The surface this nanobody covers on a GAF domain-containing protein from Dickeya oryzae spans a helix, neighbouring strands and their loops, mixing acidic, polar and hydrophobic side chains. All structures and binding changes here come from computation, not measurement.

Target: MSEHGGLSTSESHTDRGNRPTLSLSLEWVFNLTNQHDEAGLCDWLLTTLHLDWQPQGSVLGLVDSTGRQLVCQGFIENNPVTLELDVDDFNHPLSYVLHKNQARFWASLQGGARVGNPAFHHMLSAMSTVCGLYAIPLLSDGGKVLGTLALLDRPDRLREWHRRRDCERLAQVFCRQLSLLRELSCR

Starting nanobody: QVQLVESGGSLVQPGGSLRLSCAASGRTSGIYTMGWFRQAPGKEREFVAAIFLVIDNTNYADSAKGRFTLSRDNTKNTVYLQMNSLKPDDTAVYYCAASTLWTLGLSASSYDYWGQGTQVTVSS

In silico complex, binder last:
């Protein structure tokens, strides 16, 4: 259904007048560039997504210095969560997306028949609503995989965000700042 | 290292109010959660309330809901526990706790730093 009325936006699709949206504004660029270390940048991203975009869940996973672990933190509803995953666990959506060069969408996480990591299902068991998952690889300008950003929400909301490319644009800016901070810490 | 200093514990009458403070000092930049536990004589230390400092989300024990309010002053690295409608069962030593984990933990094992405690006594 990628051809669902094309790229044109309709009046019903734009909440531009009354709805705060996750978009690249001057305020966002300013706040991103004011983050002075990696922890502050990650805290800012997760906080901003949670408060401004209000997904039912948001998870940021970064590949650690060993290259073997995906270290995840975020929110499931209002609960802060953490998770550590093997980078090569292709059964977990967040690890799976590390190996793809494109965003992926799962319309339902309820069916146990889908290939999935038990830890991921455990994390979702506390959710009060049926959710889909939208996951984006975090890539440096040189194409190095830095991690995964994921949103959980109703499938129709996730499809709208994917179509608008808001999350992908945010991921690009985040990755540029993250790369800069990592270069500065290496002198 | 992080140091936590509680203050504000005292003797109050049933139905009264009391405000506890906990000031955090030292290397506080890695603290994500601050909370309060209490321990009555002869009882286990129990969770009272916690705040996740990133978004100011709070969690309360059932015994505290509706009567206690946790808040903070970001400029002073201080959290406050406002206790209203106090009951004799609230008598305990109240401990401030802080955690470096990105979680809003309810178990004492989730907390890395602890204060020395402040006594609250509710008695007529």
């Amino acid at each position: 259904m990628s051809e669902h009325g094309g790229l044109s936006t309709s009046e019903s699709h734009t909440d531009r007048g009354n709805r705060p949206t996750l978009s690249l504004s001057l305020e966002w660029v300013f706040n991103l560039t004011n983050q002075h270390d990696e922890a502050g940048l990650c805290d800012w991203l997760l906080t901003t997504l949670h408060l401004d975009w209000q997904p039912q869940g948001s998870v940021l996973g970064l590949v650690d210095s060993t290259g073997r672990q995906l270290v995840c933190q975020g929110f499931i509803e209002n609960n802060p969560v953490t998770l550590e995953l093997d980078v090569d666990d292709f059964n977990h959506p967040l690890s799976y997306v590390l190996h793809k060069n494109q965003a992926r969408f799962w319309a339902s996480l309820q069916g146990g028949a889908r290939v999935g990591n038990p830890a991921f299902h455990h994390m979702l068991s506390a959710m009060s609503t049926v959710c889909g998952l939208y996951a984006i690889p975090l890539l440096s300008d040189g194409g190095k995989v830095l991690g995964t950003l994921a949103l959980l929400d109703r499938p129709d909301r996730l499809r709208e965000w994917h179509r608008r490319r808001d999350c992908e644009r945010l991921a690009q800016v985040f990755c540029r700042q993250l790369s800069l901070l990592r270069e500065l810490s290496c002198r | 290292q992080v140091q936590l200093v509680e203050s504000g514990g005292s003797l109050v009458q049933p139905g009264g109010s009391l405000r506890l403070s906990c000031a955090a000092s030292g290397r506080t930049s890695g603290i994500y959660t601050m909370g309060w536990f209490r321990q009555a004589p002869g009882k286990e230390r129990e969770f009272v309330a916690a705040i996740f400092l990133v978004i100011d989300n709070t969690n309360y024990a059932d015994s505290a809901k509706g009567r206690f309010t946790l808040s903070r002053d970001n400029t002073k690295n201080t959290v406050y526990l406002q206790m209203n409608s106090l009951k004799p069962d609230d008598t305990a030593v109240y401990y401030c706790a802080a955690s470096t984990l990105w979680t809003l933990g309810l178990s004492a094992s989730s907390y890395d730093y602890w204060g020395q405690g402040t006594q609250v006594t509710v008695s007529s």

Numbering is sequential along each chain, not an antibody scheme. At the start, binder Tyr32 in CDR1 meets the helix, CDR2 reaches from helix to strands, and binder Trp102 in CDR3 lies across both. Each trial alters the running best, initially this nanobody.

Problem: Is p.Phe52Leu with p.Asn57Ile an upgrade?

Solution: No, a large predicted downgrade. Binder Phe52 rests against target Phe75 and Pro80, while binder Asn57 hydrogen-bonds to the backbone of target Asn78. The variant has no reliable pose. Losing either the ring or the amide could be responsible.

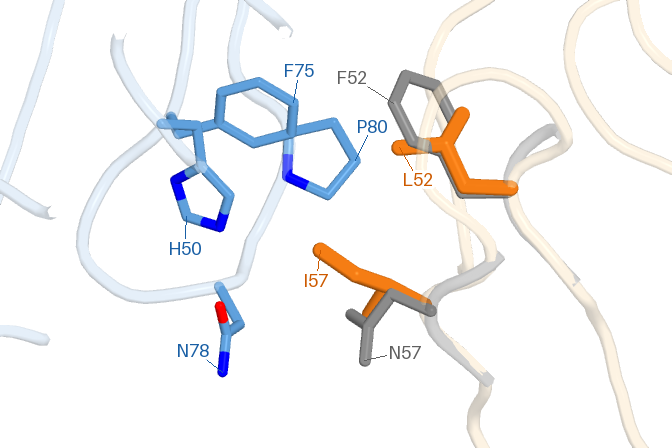
Substitutions p.Phe52Leu and p.Asn57Ile on the earlier pose, with old side chains gray, new ones orange, and target His50, Phe75, Asn78 and Pro80 blue. These views use one predicted model apiece and draw its polar contacts as dashes; the text goes by what most predictions agree on, which may be fewer bonds.

Problem: Is p.Trp102Tyr with p.Leu104Phe an upgrade over the running best for binding?

Solution: No, it's a steep downgrade in the prediction. Binder Trp102 spreads from target Asp43 and Leu46 to Pro80 and Thr82, hydrogen-bonding to the Gly74 backbone, and binder Leu104 touches target Pro80. Tyrosine may cover too little of this surface, but the substitutions are not separated and the variant's placement is uncertain.

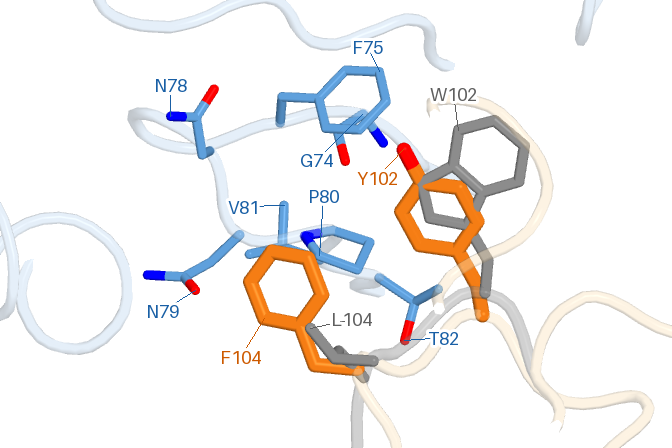
Substitutions p.Trp102Tyr and p.Leu104Phe on the earlier pose, near target Gly74, Phe75 and Pro80.

Problem: What does p.Tyr32Phe do to affinity for the target?

Solution: It lowers predicted affinity sharply. Binder Tyr32 lies against target Asp43, and removing just its hydroxyl leaves no dependable pose. This suggests that the acidic neighbour prefers a polar partner to a bare ring.

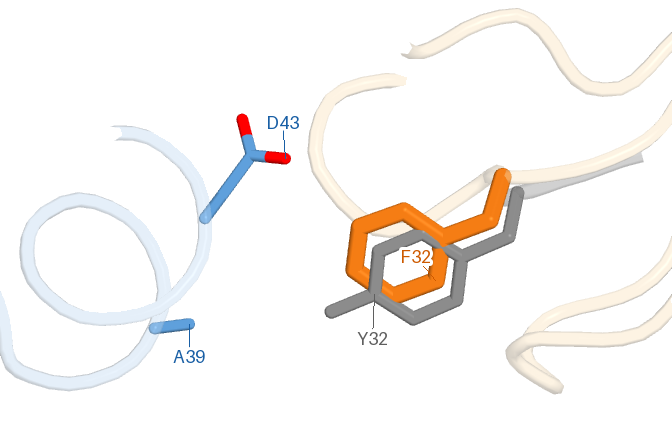
Substitution p.Tyr32Phe beside target Ala39 and Asp43.

Problem: Is p.Phe52Arg something I'd regret ordering, binding-wise?

Solution: Probably; predicted binding gets much worse. The binder ring against target Phe75 and Pro80 becomes a flexible, charged chain, and no convincing complex emerges. Those hydrophobic neighbours probably offer little compensation for stripping water from a charge.

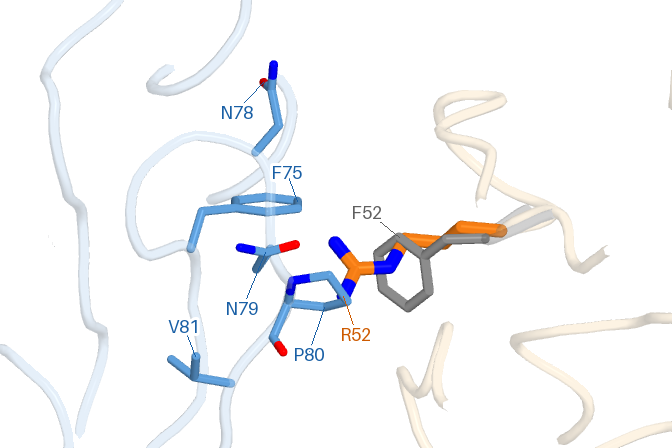
Substitution p.Phe52Arg on the earlier pose, near target Phe75 and Pro80.

Problem: Is p.Phe52Tyr an upgrade?

Solution: No, a large modelled downgrade. The ring that meets target Phe75 and Pro80 survives, yet the binder cannot be placed reliably. The added hydroxyl may lack room or a hydrogen-bond partner.

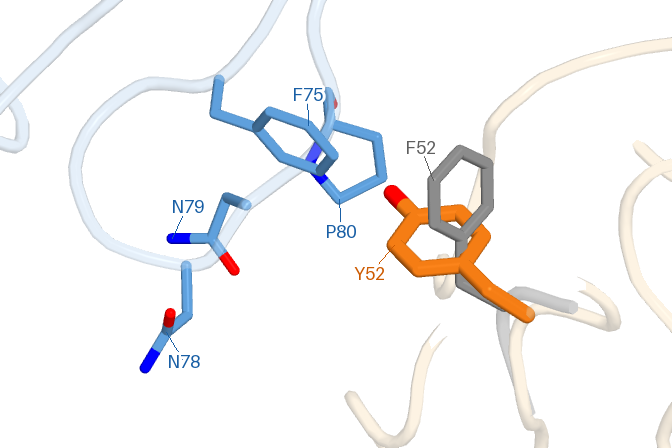
Substitution p.Phe52Tyr on the earlier pose, near target Phe75 and Pro80.

Problem: Is p.Tyr32Arg with p.Val54Ile an upgrade over the running best?

Solution: Yes, it's a predicted upgrade, and both substitutions carry forward. Binder Arg32 forms a salt bridge with target Asp43, where tyrosine only made contact. Binder Ile54, a carbon larger than valine, keeps target Thr47 and also reaches Asp43. Meanwhile, binder Trp102 trades its hydrogen bond with target Gly74 for bonds to Asp43 and Thr82. Charge pairing and fuller packing plausibly help, though neither substitution can be credited alone.

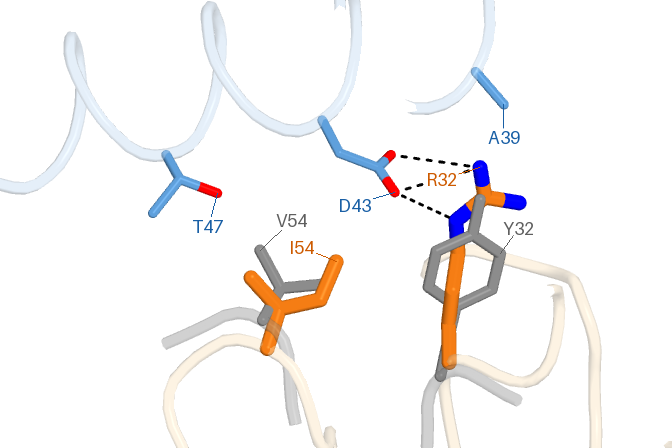
Substitutions p.Tyr32Arg and p.Val54Ile beside target Ala39, Asp43 and Thr47.

Problem: What does p.Phe52Leu with p.Leu101Arg do to affinity?

Solution: It greatly lowers computed affinity. Binder Phe52 touches target Phe75 and Pro80, and binder Leu101 in CDR3 touches target Thr82. Without a trustworthy new pose, the lost ring and the added charge both remain possible causes.

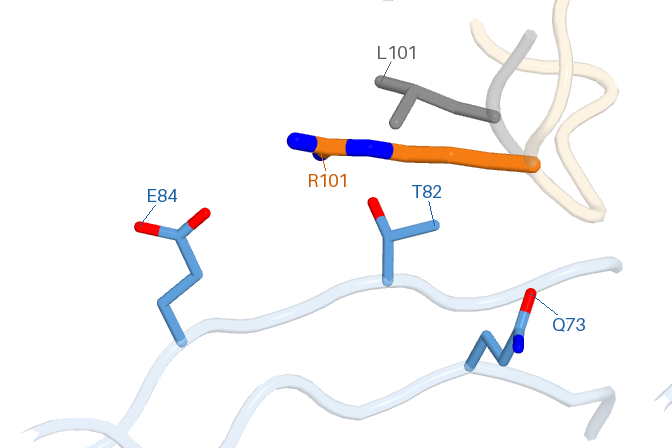
Substitution p.Leu101Arg beside target Gln73, Thr82 and Glu84.

Problem: Would I regret ordering p.Ile55Thr?

Solution: No, it improves predicted binding and joins the running best. In CDR2, binder Ile55 touches target Phe75; threonine keeps that contact, adds target His50 and Asn78, and hydrogen-bonds to the Asn78 backbone, a bond binder Asn57 gives up. Its small, branched shape and hydroxyl seem suited to this partly polar spot. Elsewhere, binder Ser29 gains hydrogen bonds to target Asp37 and the Gly40 backbone, while binder Phe52 leaves target Phe75 and binder Ile54 leaves target Thr47.

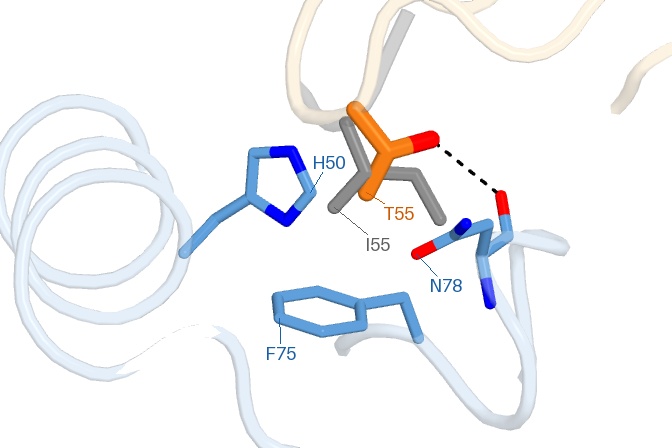
Substitution p.Ile55Thr near target His50, Phe75 and Asn78, with the old binder on the new pose.

Problem: Is p.Arg32Tyr with p.Ile54Arg an upgrade?

Solution: No, a large computed downgrade. The salt bridge to target Asp43 disappears, as does binder Ile54's packing against target Asp43, Leu46 and Phe75. In a different pose, binder Tyr32 meets target Leu51 and binder Arg54 only grazes target Asn78. Arginine at this other position apparently cannot replace the original charge pair.

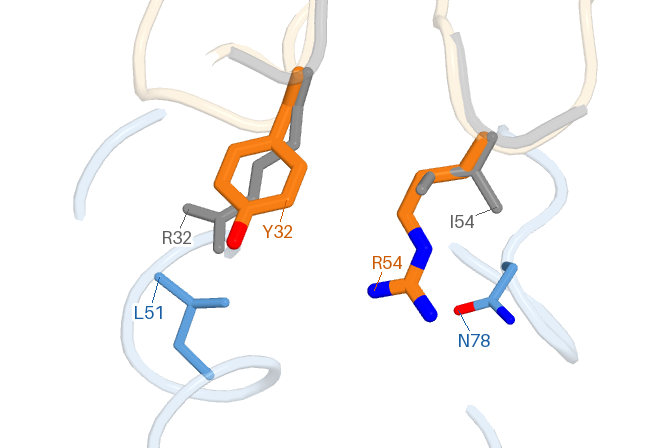
Substitutions p.Arg32Tyr and p.Ile54Arg near target Leu51 and Asn78, with the old binder on the new pose.

Problem: Is p.Ile54Gln an upgrade over the running best for binding?

Solution: No, it's a severe predicted downgrade. Binder Ile54 nestles against target Asp43, Leu46 and Phe75, whereas glutamine yields no credible pose. A polar amide is probably a poor match for the latter two.

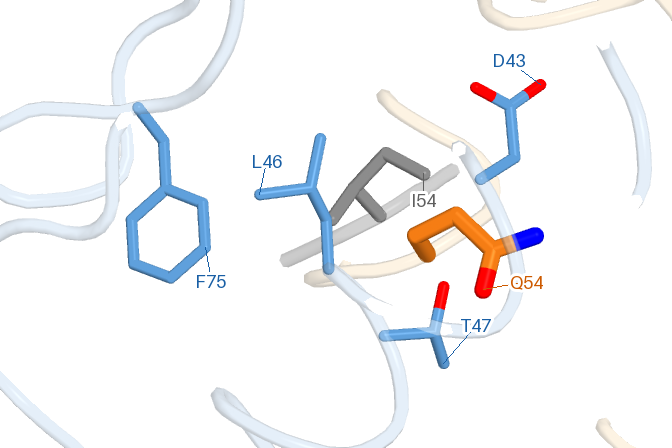
Substitution p.Ile54Gln on the earlier pose, near target Asp43, Leu46 and Phe75.

Problem: What does p.Ile54Leu do to affinity for the target?

Solution: It lowers predicted affinity. Binder Leu54 keeps target Asp43 but exchanges Leu46 and Phe75 for Thr47. The pose shifts, costing binder Ser29 its hydrogen bonds and binder Thr55 its contact with target His50, although some earlier contacts return. Since leucine matches isoleucine in size, the branching pattern seems to matter.

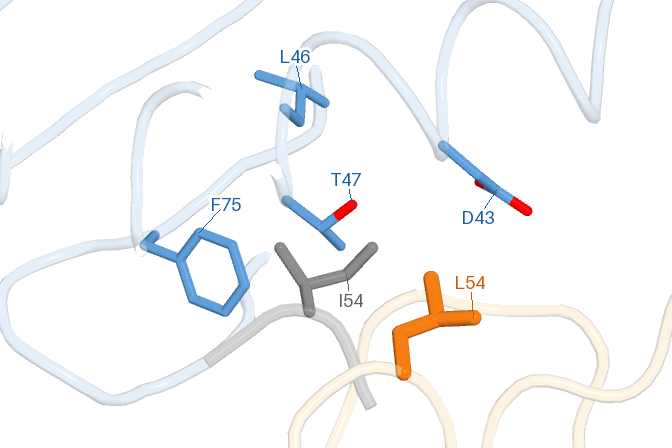
Substitution p.Ile54Leu beside target Asp43, Leu46, Thr47 and Phe75.

Problem: Is p.Ile54Tyr something I'd regret ordering?

Solution: Probably; modelled binding gets far worse. No reliable pose replaces isoleucine's fit against target Asp43, Leu46 and Phe75. The rigid ring may be too bulky this close to the helix.

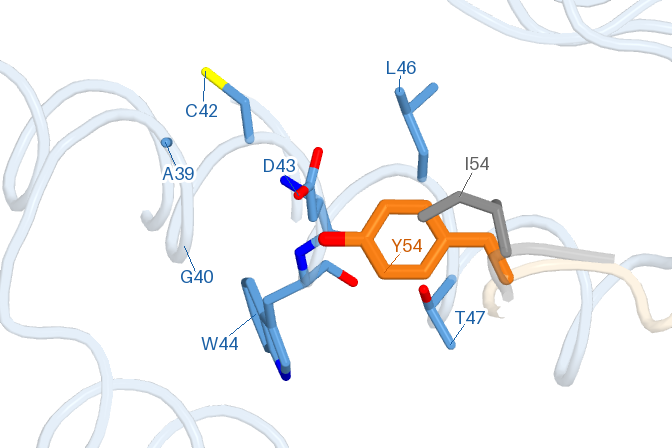
Substitution p.Ile54Tyr on the earlier pose, near target Asp43, Leu46 and Thr47.

Problem: Is p.Phe52Leu with p.Thr55Ile an upgrade?

Solution: No, a major predicted downgrade. The binder loses both a ring against target Pro80 and the hydroxyl beside the target Asn78 backbone. Either could matter, and the new pose is too uncertain to tell.

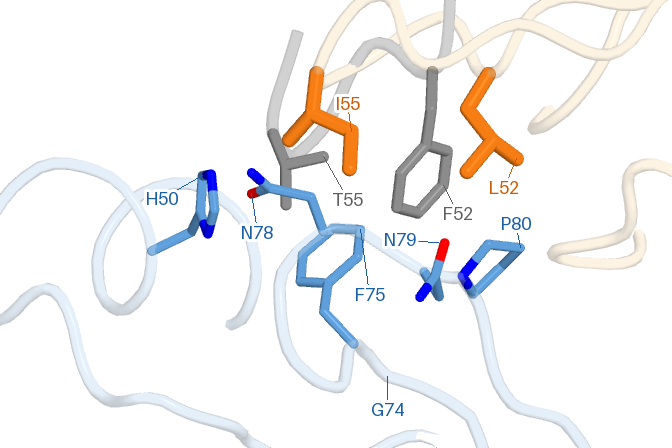
Substitutions p.Phe52Leu and p.Thr55Ile beside target His50, Phe75, Asn78 and Pro80.

Problem: Is p.Thr103Phe an upgrade over the running best?

Solution: No, it's a large downgrade in computed binding. Binder Thr103 in CDR3 only brushes target Pro80, and the variant has no dependable placement. The contacts do not explain so large a loss.

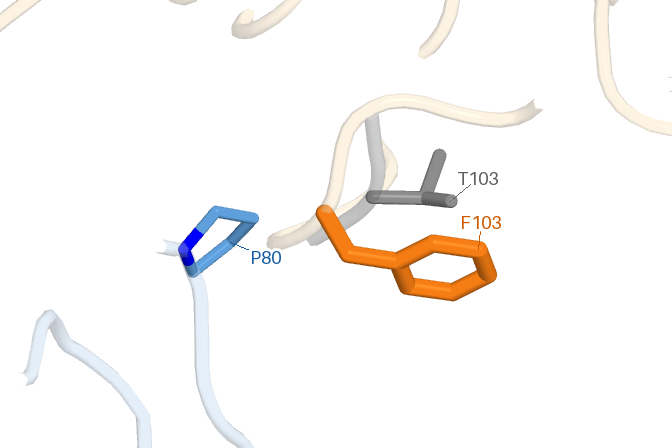
Substitution p.Thr103Phe on the earlier pose, near target Pro80.

Problem: What does p.Phe52Ile with p.Leu104Phe do to affinity?

Solution: It lowers expected affinity sharply. Binder Phe52 and Leu104 both lean on target Pro80, and moving the ring between these positions leaves the pose unresolved. Both remain hydrophobic, so shape probably counts around this proline.

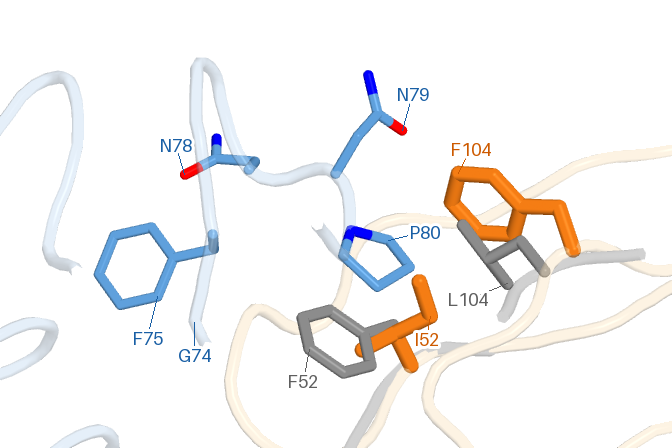
Substitutions p.Phe52Ile and p.Leu104Phe on the earlier pose, near target Phe75 and Pro80.

Problem: Would I regret ordering p.Gly30Arg, binding-wise?

Solution: Probably; predicted binding gets much worse. Binder Gly30 in CDR1 skims target Ala39 and Asp43. Arginine rests on Ala39 without forming a salt bridge. Despite gains elsewhere, binder Ser29 loses its hydrogen bonds and binder Ile54 loses target Leu46. Glycine's smallness or flexibility may let the loop sit close.

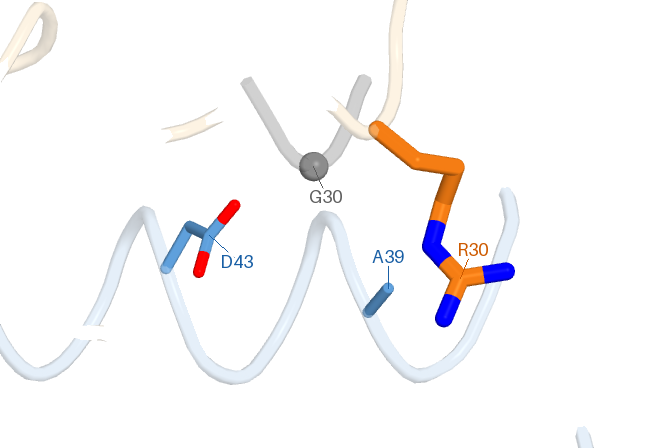
Substitution p.Gly30Arg beside target Ala39 and Asp43.

The best design overall carries p.Tyr32Arg, p.Val54Ile and p.Ile55Thr. It is predicted to bind far better than the start, with a confidently modelled interface.

Final nanobody: QVQLVESGGSLVQPGGSLRLSCAASGRTSGIRTMGWFRQAPGKEREFVAAIFLITDNTNYADSAKGRFTLSRDNTKNTVYLQMNSLKPDDTAVYYCAASTLWTLGLSASSYDYWGQGTQVTVSS

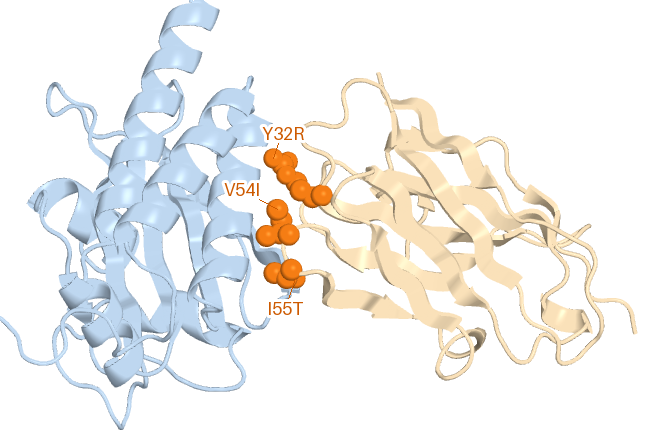
The final complex, with the target pale blue, the binder pale orange, and side chains differing from the start as orange spheres.

Along the target's helix, the predictions favor a positive binder Arg32 opposite target Asp43 and a compact, beta-branched Ile54 against target Leu46 and Phe75. Binder Ser29, beside a small Gly30, supplies hydrogen bonds to target Asp37 and Gly40, and binder Thr55 offers a small polar side chain to target Asn78. On the strands, they favor keeping binder Phe52 and Leu104 against target Pro80, with the broad binder Trp102 spanning target Leu46, Gln73 and Thr82.

They disfavor charge or a hydroxyl at binder position 52, and every combination that removes its ring fares badly. Also best avoided are polar, bulky or differently branched side chains at binder position 54, a bare ring at 32, and the large residues tried at 30 and 103.